# Reshaping a Minibinder Against a Plant Rhodanese-Like Protein

The target is chloroplastic rhodanese-like domain-containing protein 15 from Arabidopsis thaliana.

Target sequence, possibly a single domain: AVKIPTSVPVRVARELAQAGYRYLDVRTPDEFSIGHPTRAINVPYMYRVGSGMVKNPSFLRQVSSHFRKHDEIIIGCESGQMSFMASTDLLTAGFTAITDIAGGYVAWTENELPVEE

Starting binder, 73 residues: MSFEELVELLEIVEESVKNLRNLIERVERKKRESGNSEKHERILEALREHLAAKEARFRRVKARVEREERERQ

Here is the predicted structure of the unmutated complex.
């Protein structure tokens, strides 16, 4: 069976964060510095290098330094693709309670595929 | 969309529904532990609305898979 994160609309994710659920912001450091939820922890999934993006080789180690495997974690990234990729890596590594903000592969698949003929 | 892609979509949507039900259960537990706060009830209302939408999509995709399956026999 395919492991995918729990996906919720951004308004729900913000309510969860305000109720004390921990927020992992996987955006680049520049994006984080412009603005982020209160008490969010930034562990970038990708870094900008020249004209491209390079995966953070320390992503799992850095996330593990802030979170235990069973912690409830809200993944914050407005790019659905990056949010989905980061969430999938964490699920593969044994994190059990990943909630991402709607978008990315799951949302794209659910919204782009026809359901009527 | 190929039939294989449609079946994969069904599996993804089914897992999405399961995951959301599990999250709702965890939030319900948190609400009870916190004295039934208004914040948690508001979150649960939004989650249940989201779940209903995902369940409806699951039913539609499932029906399409079953129809396509019959047409291929």
């Amino acid at each position: 069976a395919v492991k995918i994160p729990t996906s919720v609309p951004v308004r729900v994710a913000r309510e969860l964060a305000q109720a004390g659920y921990r927020y992992l912001d996987v955006r680049t450091p520049d994006e984080f510095s412009i603005g982020h939820p209160t008490r969010a922890i930034n562990v970038p999934y990708m870094y900008r290098v020249g004209s491209g993006m390079v995966k953070n080789p320390s992503f799992l180690r850095q996330v593990s330094s802030h979170f235990r495997k069973h912690d409830e974690i809200i993944i914050g990234c407005e790019s659905g693709q990056m949010s989905f990729m980061a969430s999938t890596d964490l699920l593969t590594a044994g994190f059990t309670a990943i909630t991402d903000i709607a978008g990315g592969y799951v949302a794209w698949t659910e919204n782009e595929l026809p359901v009527e003929e | 969309m190929s039939f294989e892609e449609l079946v994969e979509l069904l599996e993804i949507v089914e897992e999405s529904v399961k995951n959301l039900r599990n999250l709702i259960e965890r939030v319900e537990r948190k609400k009870r532990e916190s004295g039934n706060s208004e914040k948690h009830e508001r979150i649960l209302e939004a989650l249940r609305e989201h779940l209903a939408a995902k369940e409806a999509r699951f039913r539609r995709v499932k029906a399409r898979v079953e129809r396509e399956e019959r047409e291929r026999q």

The site centers on the target's N-terminal loop, V2 to P9, and the helical stretch from R11 to A19, with target Y21, E72, A97 and T99 nearby. The binder faces it with two helices.

All structures and binding outcomes here are predictions, with no experiment behind them. Each trial makes one or more swaps in the template, meaning the best binder so far.

## Trial 1

Q: Binder I43, in helix 2, rests against target E15 and L16. I only have budget for variants that improve binding. Does I43A qualify?

A: It qualifies; predicted binding goes up, and I43A enters the template. Alanine still touches target E15, while binder H40, A46 and H50 gain contact with target A19, V12 and V8, respectively. The smaller side chain probably lets helix 2 settle closer.

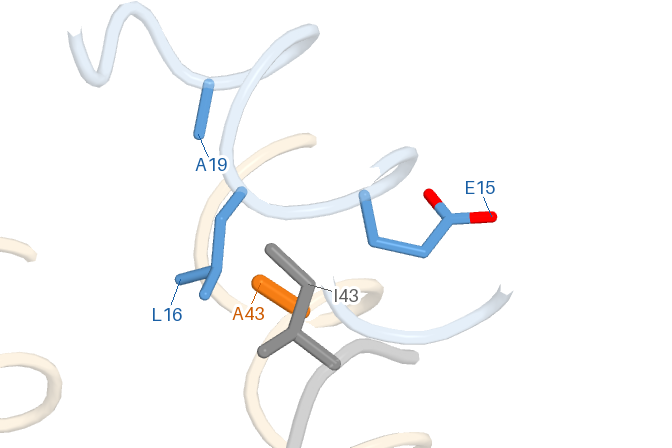
I43A is shown with target E15, L16 and A19, with the old side chain gray, the new one orange and target residues blue. These views use one predicted model apiece and draw its polar contacts as dashes; only those that persist from model to model count as bonds in the text.

## Trial 2

Q: Binder A53, in helix 2, has no lasting target contact. Assuming A53E were built, would it beat the template at binding?

A: Most likely yes, by a slight predicted margin, and the swap is kept. Glutamate forms a salt bridge with target R11, so the gain plausibly comes from pairing with a positive charge beyond alanine's reach.

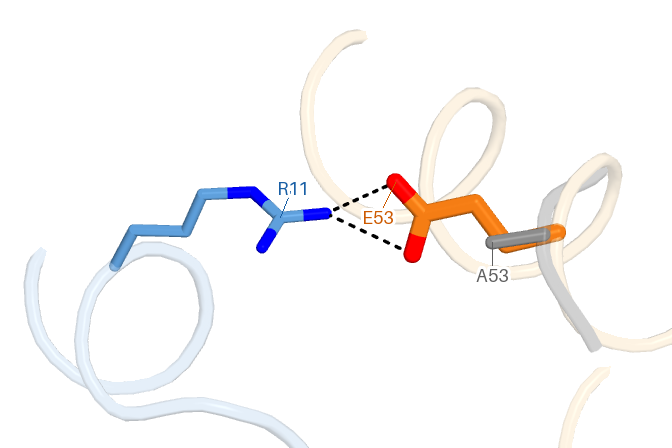
A53E is shown with target R11.

## Trial 3

Q: In helix 2, binder K39 and H40 touch target A19, and binder R42 makes a salt bridge with target E15. Is K39Y+H40I+R42S predicted to bind more strongly?

A: No, it is predicted to bind more weakly, so the template stands. Tyrosine lies against target Q18 and A19, isoleucine only grazes target A19, and serine hydrogen-bonds to target E15. Losing the charge pair may be the cost, but these swaps are not separated.

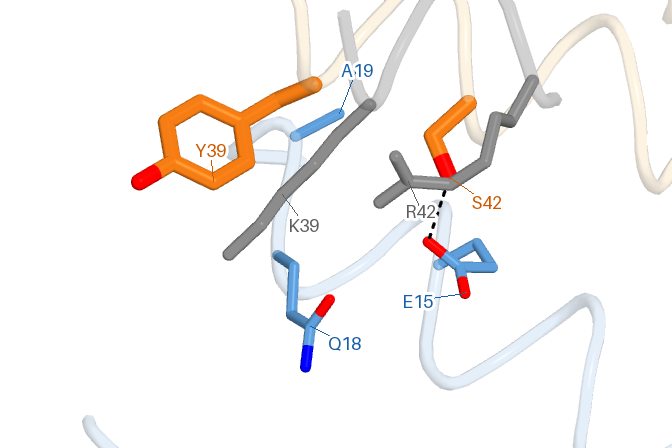
K39Y+R42S is shown with target E15, Q18 and A19.

## Trial 4

Q: Binder E8 and R29, in helix 1, lack stable target contacts. Binder H50, in helix 2, hydrogen-bonds to the backbone of target S7 and touches target V8 and P9. Does E8L+R29K+H50Y qualify for my budget?

A: It qualifies; predicted binding rises slightly, and all three swaps join the template. Leucine brushes target V2, lysine stays unengaged, and tyrosine keeps target V8 and P9 without the hydrogen bond. Binder E49 also loses its salt bridge with target R11. Added nonpolar surface may compensate, though no single swap can claim the gain.

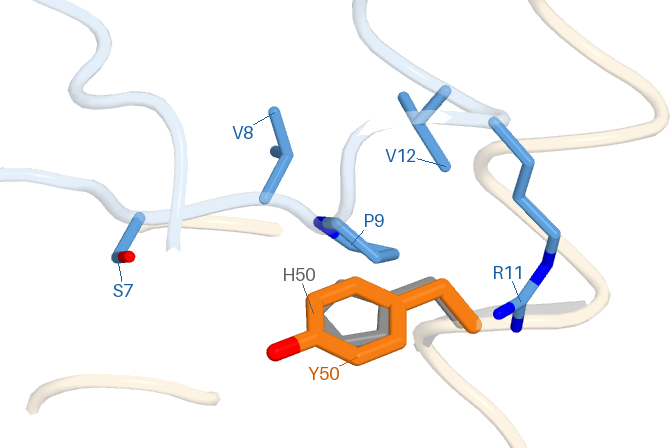
H50Y is shown with target S7, V8, P9, R11 and V12.

## Trial 5

Q: Binder K39, in helix 2, leans on target A19. If K39V were built, would it beat the template?

A: Probably not; they are predicted to be even, and lysine stays. Valine also touches target A19, suggesting that this small methyl group needs only some hydrocarbon beside it.

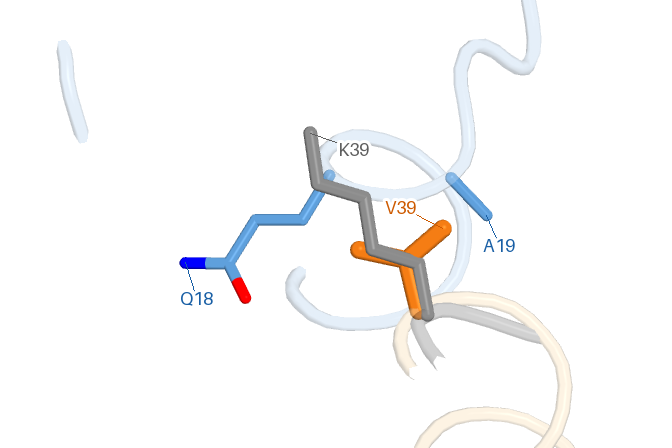
K39V is shown with target Q18 and A19.

## Trial 6

Q: Binder L9 and L10, in helix 1, have no regular target partner, while binder K39 meets target A19. Is L9E+L10G+K39V predicted to bind more strongly?

A: No, it appears comparable, and the template holds. Glutamate and glycine remain off the interface, and valine keeps target A19, which may explain the tie. Glycine generally destabilizes helices, but no penalty shows here.

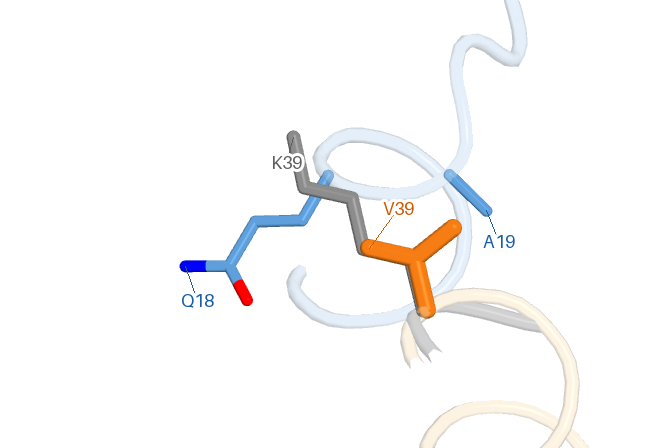
K39V is shown beside target Q18 and A19.

## Trial 7

Q: Binder Y50, in helix 2, covers target V8 and P9. With funds only for improvements, does Y50N qualify?

A: It doesn't; predicted binding is flat, so tyrosine remains. Asparagine contacts target P9 and V12, and binder I12, L23 and K39 pick up target V2, T6 and Q18, respectively. An aromatic ring seems dispensable, perhaps because contacts elsewhere compensate.

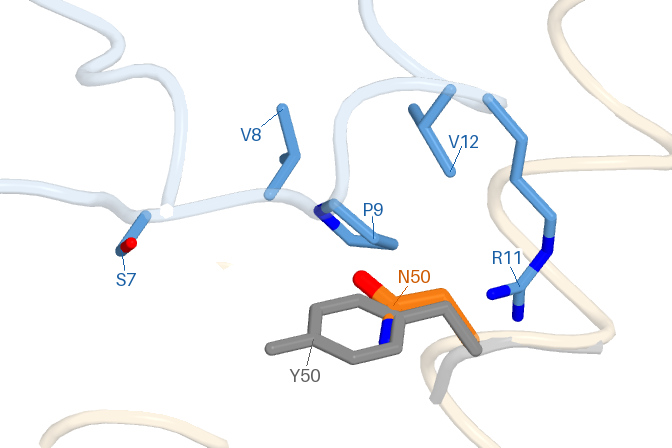
Y50N is shown with target S7, V8, P9, R11 and V12.

## Trial 8

Q: Binder E25 in helix 1 and K54 in helix 2 make no persistent target contact; binder K39 touches target A19. Would E25A+K39V+K54L, once built, beat the template?

A: Probably not; the prediction is a tie, and nothing carries forward. Alanine and leucine find no partner, and valine retains target A19. Binder I12 and L23 gain target I4 and T6, while binder Y50 loses target V8, shifts that may cancel.

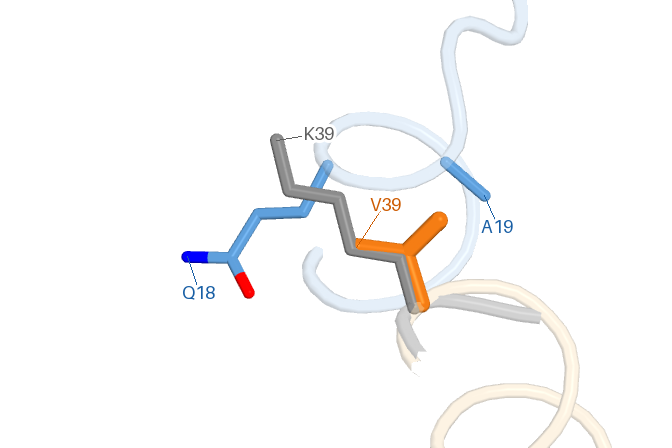
K39V appears with target Q18 and A19.

## Trial 9

Q: Binder L20, in helix 1, skims target T6, S7 and V8. Is L20I predicted to bind more strongly?

A: No, it appears comparable, and leucine stays. Isoleucine skims the same loop residues, so moving the side chain's branch point apparently does little at such a loose contact.

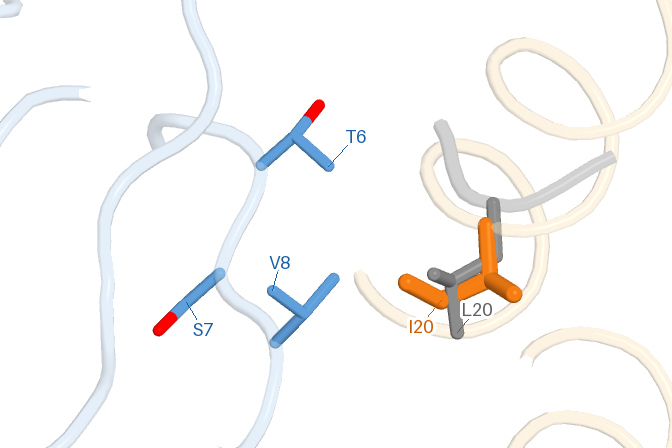
L20I is shown with target T6, S7 and V8.

## Trial 10

Q: The binder's own E15, in helix 1, lies against target V2 and I4. Does E15I earn a place in my budget?

A: It doesn't; computed binding is flat, and the template is unchanged. Isoleucine keeps only target I4, while binder L23, K39 and Y50 gain target T6, Q18 and V12. Glutamate's hydrocarbon stem may already serve this nonpolar patch adequately.

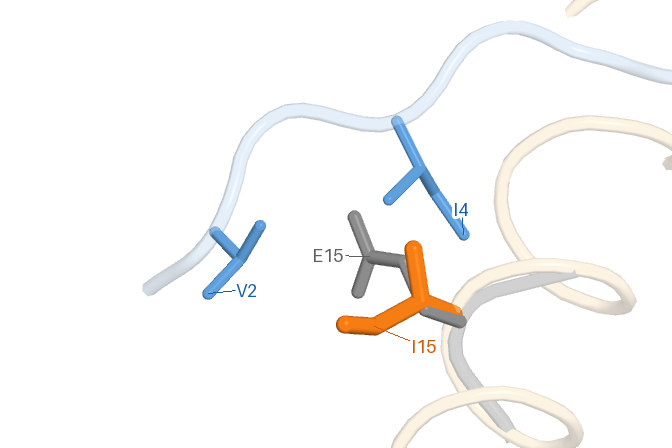
Binder E15I is shown with target V2 and I4.

## Trial 11

Q: Binder N19, in helix 1, hydrogen-bonds to the backbone of target I4 and touches target T6. Assuming N19W were built, would it beat the template?

A: Probably not; it is predicted to fall short and is dropped. Tryptophan reaches target T6, I98 and T99, but the hydrogen bond disappears. Among other shifts, binder E15 loses target I4, and binder E5 approaches the similarly charged target E117. The bulky ring likely disturbs a close polar fit.

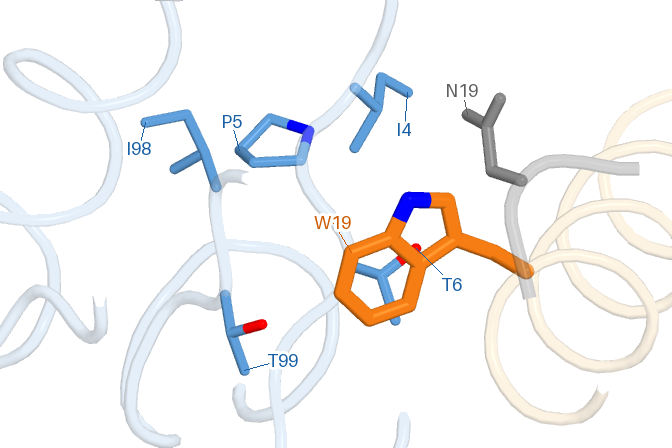
N19W is shown with target I4, P5, T6, I98 and T99.

## Trial 12

Q: Binder H40, in helix 2, sits against target A19. Is H40M predicted to bind more strongly?

A: No, it looks comparable, so histidine remains. Methionine meets target Y21 instead, as does binder K30, while binder A46 and Y50 gain target E15 and V12. This seems an exchange between arrangements of similar worth.

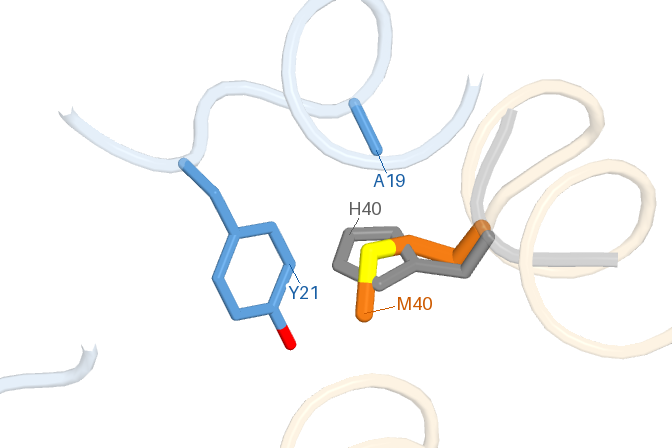
H40M is shown with target A19 and Y21.

## Trial 13

Q: Binder V27, in helix 1, has only glancing contact with target L16 and Y21. If I pay only for better binding, does V27L qualify?

A: It doesn't; modelled binding is flat, and valine stays. The longer leucine settles against target Y21, and binder L9 and I12 reach target P114, but binder R26 loses target A97. The gains and the loss may balance.

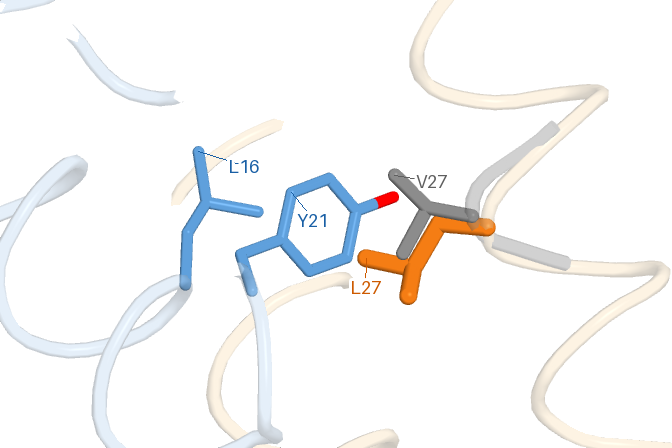
V27L is shown with target L16 and Y21.

## Trial 14

Q: Binder Y50, in helix 2, rests on target V8 and P9. If we built Y50M, would it beat the template?

A: Probably not; it is predicted to fall far short, and tyrosine is retained. Methionine touches the same residues. Binder N19 loses target T6, while binder K39 gains target Q18 and binder E49 regains its salt bridge with target R11. These contacts do not explain so large a drop.

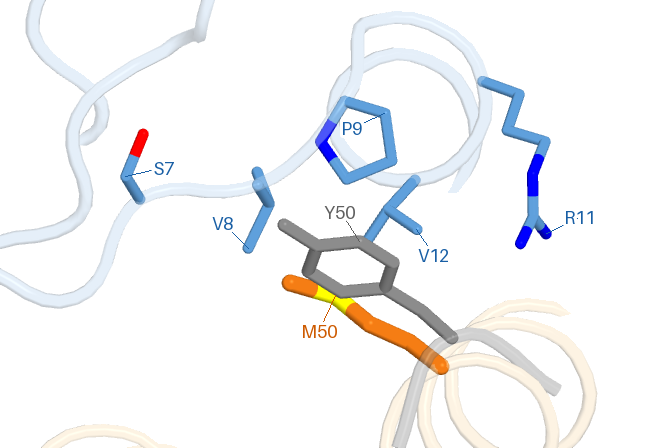
Y50M is shown with target S7, V8, P9, R11 and V12.

## Trial 15

Q: Binder R26, in helix 1, lies along target E72 and A97, forming a salt bridge with the glutamate. Is R26K predicted to bind more strongly?

A: No, its predicted binding is weaker, and arginine stays. Lysine instead hydrogen-bonds to the backbone of target T96, while binder K30 takes over the bridge to target E72. Charge alone seems insufficient; arginine's reach and flat guanidinium group probably fit better.

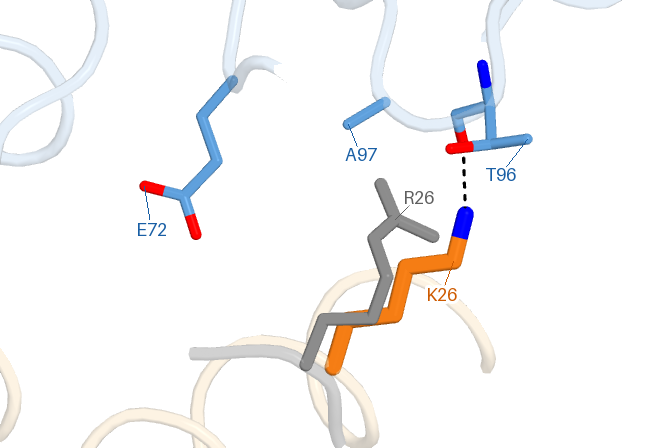
R26K is shown with target E72, T96 and A97.

## Trial 16

Q: Binder N19, in helix 1, touches target T6 and holds the backbone of target I4 by a hydrogen bond. Does N19H qualify for my budget?

A: It doesn't; predicted binding goes down, and the template stands. Histidine preserves both interactions and also presses against target I4. However, binder E15 loses target I4, binder H40 trades target A19 for Y21, and binder R42 loses its bridge to target E15. As with tryptophan, a ring may displace the binder, even when the hydrogen bond survives.

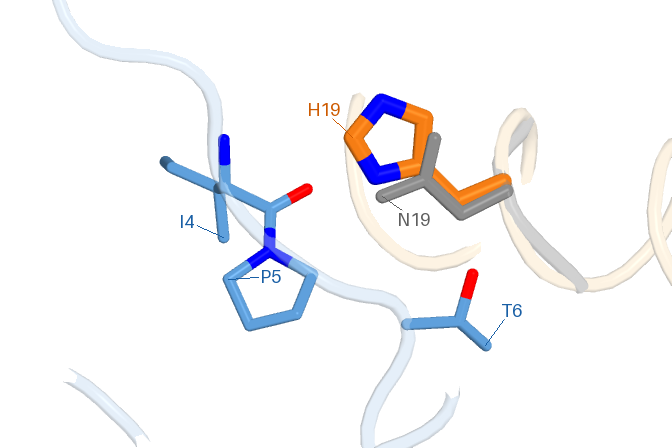
N19H is shown with target I4, P5 and T6.

## Trial 17

Q: Binder S16, in helix 1, just brushes target I4. Assuming S16V were built, would it beat the template?

A: Probably not; they are expected to be even, so serine remains. Valine's contact with target I4 is equally faint, and binder Y50 loses target V8. The added hydrocarbon presumably sits too far away to help.

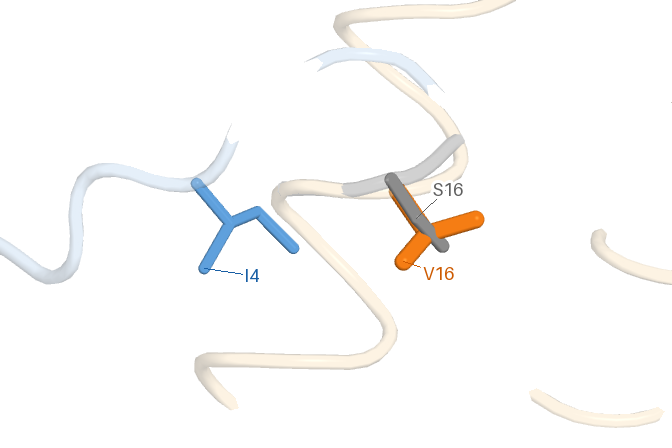
S16V is shown with target I4.

## Trial 18

Q: Binder K29, in helix 1, has no consistent target contact. Is K29E predicted to bind more strongly?

A: No, it appears comparable, and lysine stays. Glutamate is also unengaged, which probably makes the charge reversal harmless. Elsewhere, binder L9 and I12 gain target N111, binder L23 gains target T6, and binder R26 loses target A97.

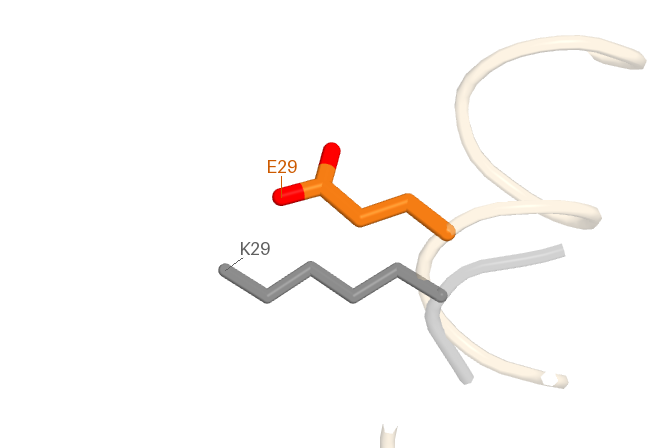
K29E is shown with no target residue near enough to draw.

## Trial 19

Q: In helix 1, binder I12 grazes target V2 and I4, and binder R26 engages target E72 and A97; in helix 2, binder K39 touches target A19. Does I12V+R26K+K39V merit my budget?

A: It doesn't; predicted binding falls, and the template holds. Both valines keep their predecessors' contacts. Lysine again turns to the backbone of target T96, leaving target E72 to binder K30, and binder K18 nears the likewise positive target K3. R26K is the likeliest cause, since it lowers predicted binding alone.

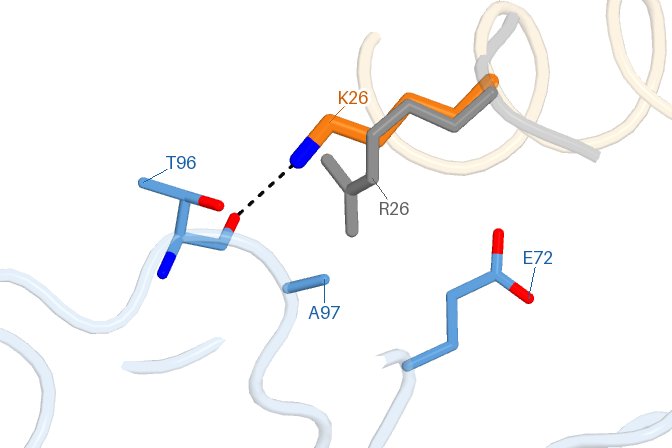
R26K appears with target E72, T96 and A97.

## The final design

The best design is the template from trial 4, carrying E8L+R29K+I43A+H50Y+A53E. It is predicted to bind far better than the start, and its interface is modelled with confidence.

Final sequence: MSFEELVLLLEIVEESVKNLRNLIERVEKKKRESGNSEKHERALEALREYLAEKEARFRRVKARVEREERERQ

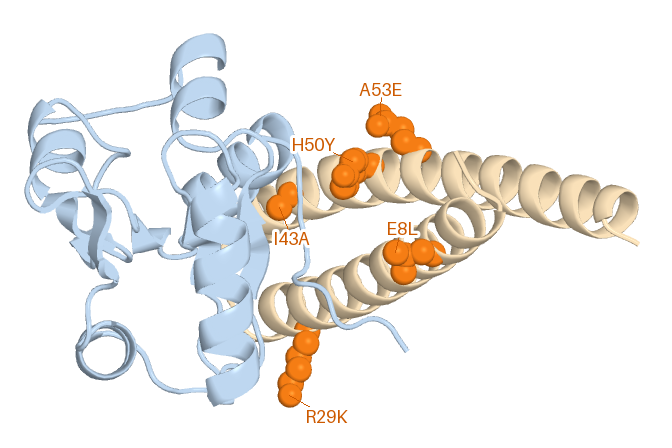
The final complex shows the target in pale blue and the binder in pale orange, with side chains that differ from the start as orange spheres.

## What this target wants from a binder

On binder helix 1, the predictions favor a compact asparagine at 19, hydrogen-bonded to the backbone of target I4, and arginine at 26, paired with target E72.

On helix 2, they favor a small alanine at 43 against target E15 and L16, with nonpolar binder A46 and L47 meeting target V12. Glutamate at 53 helps slightly opposite target R11. Binder R42 pairs with target E15 and seems worth keeping, though it is never changed alone. At 50, beside target P9, tyrosine and asparagine fare alike, hinting that a polar group matters more than size.

The predictions argue against bulky rings at binder position 19, lysine at 26, isoleucine at 43 and especially methionine at 50. Nonpolar swaps such as E15I, S16V, V27L, K39V and H40M are tolerated, but bring no predicted gain.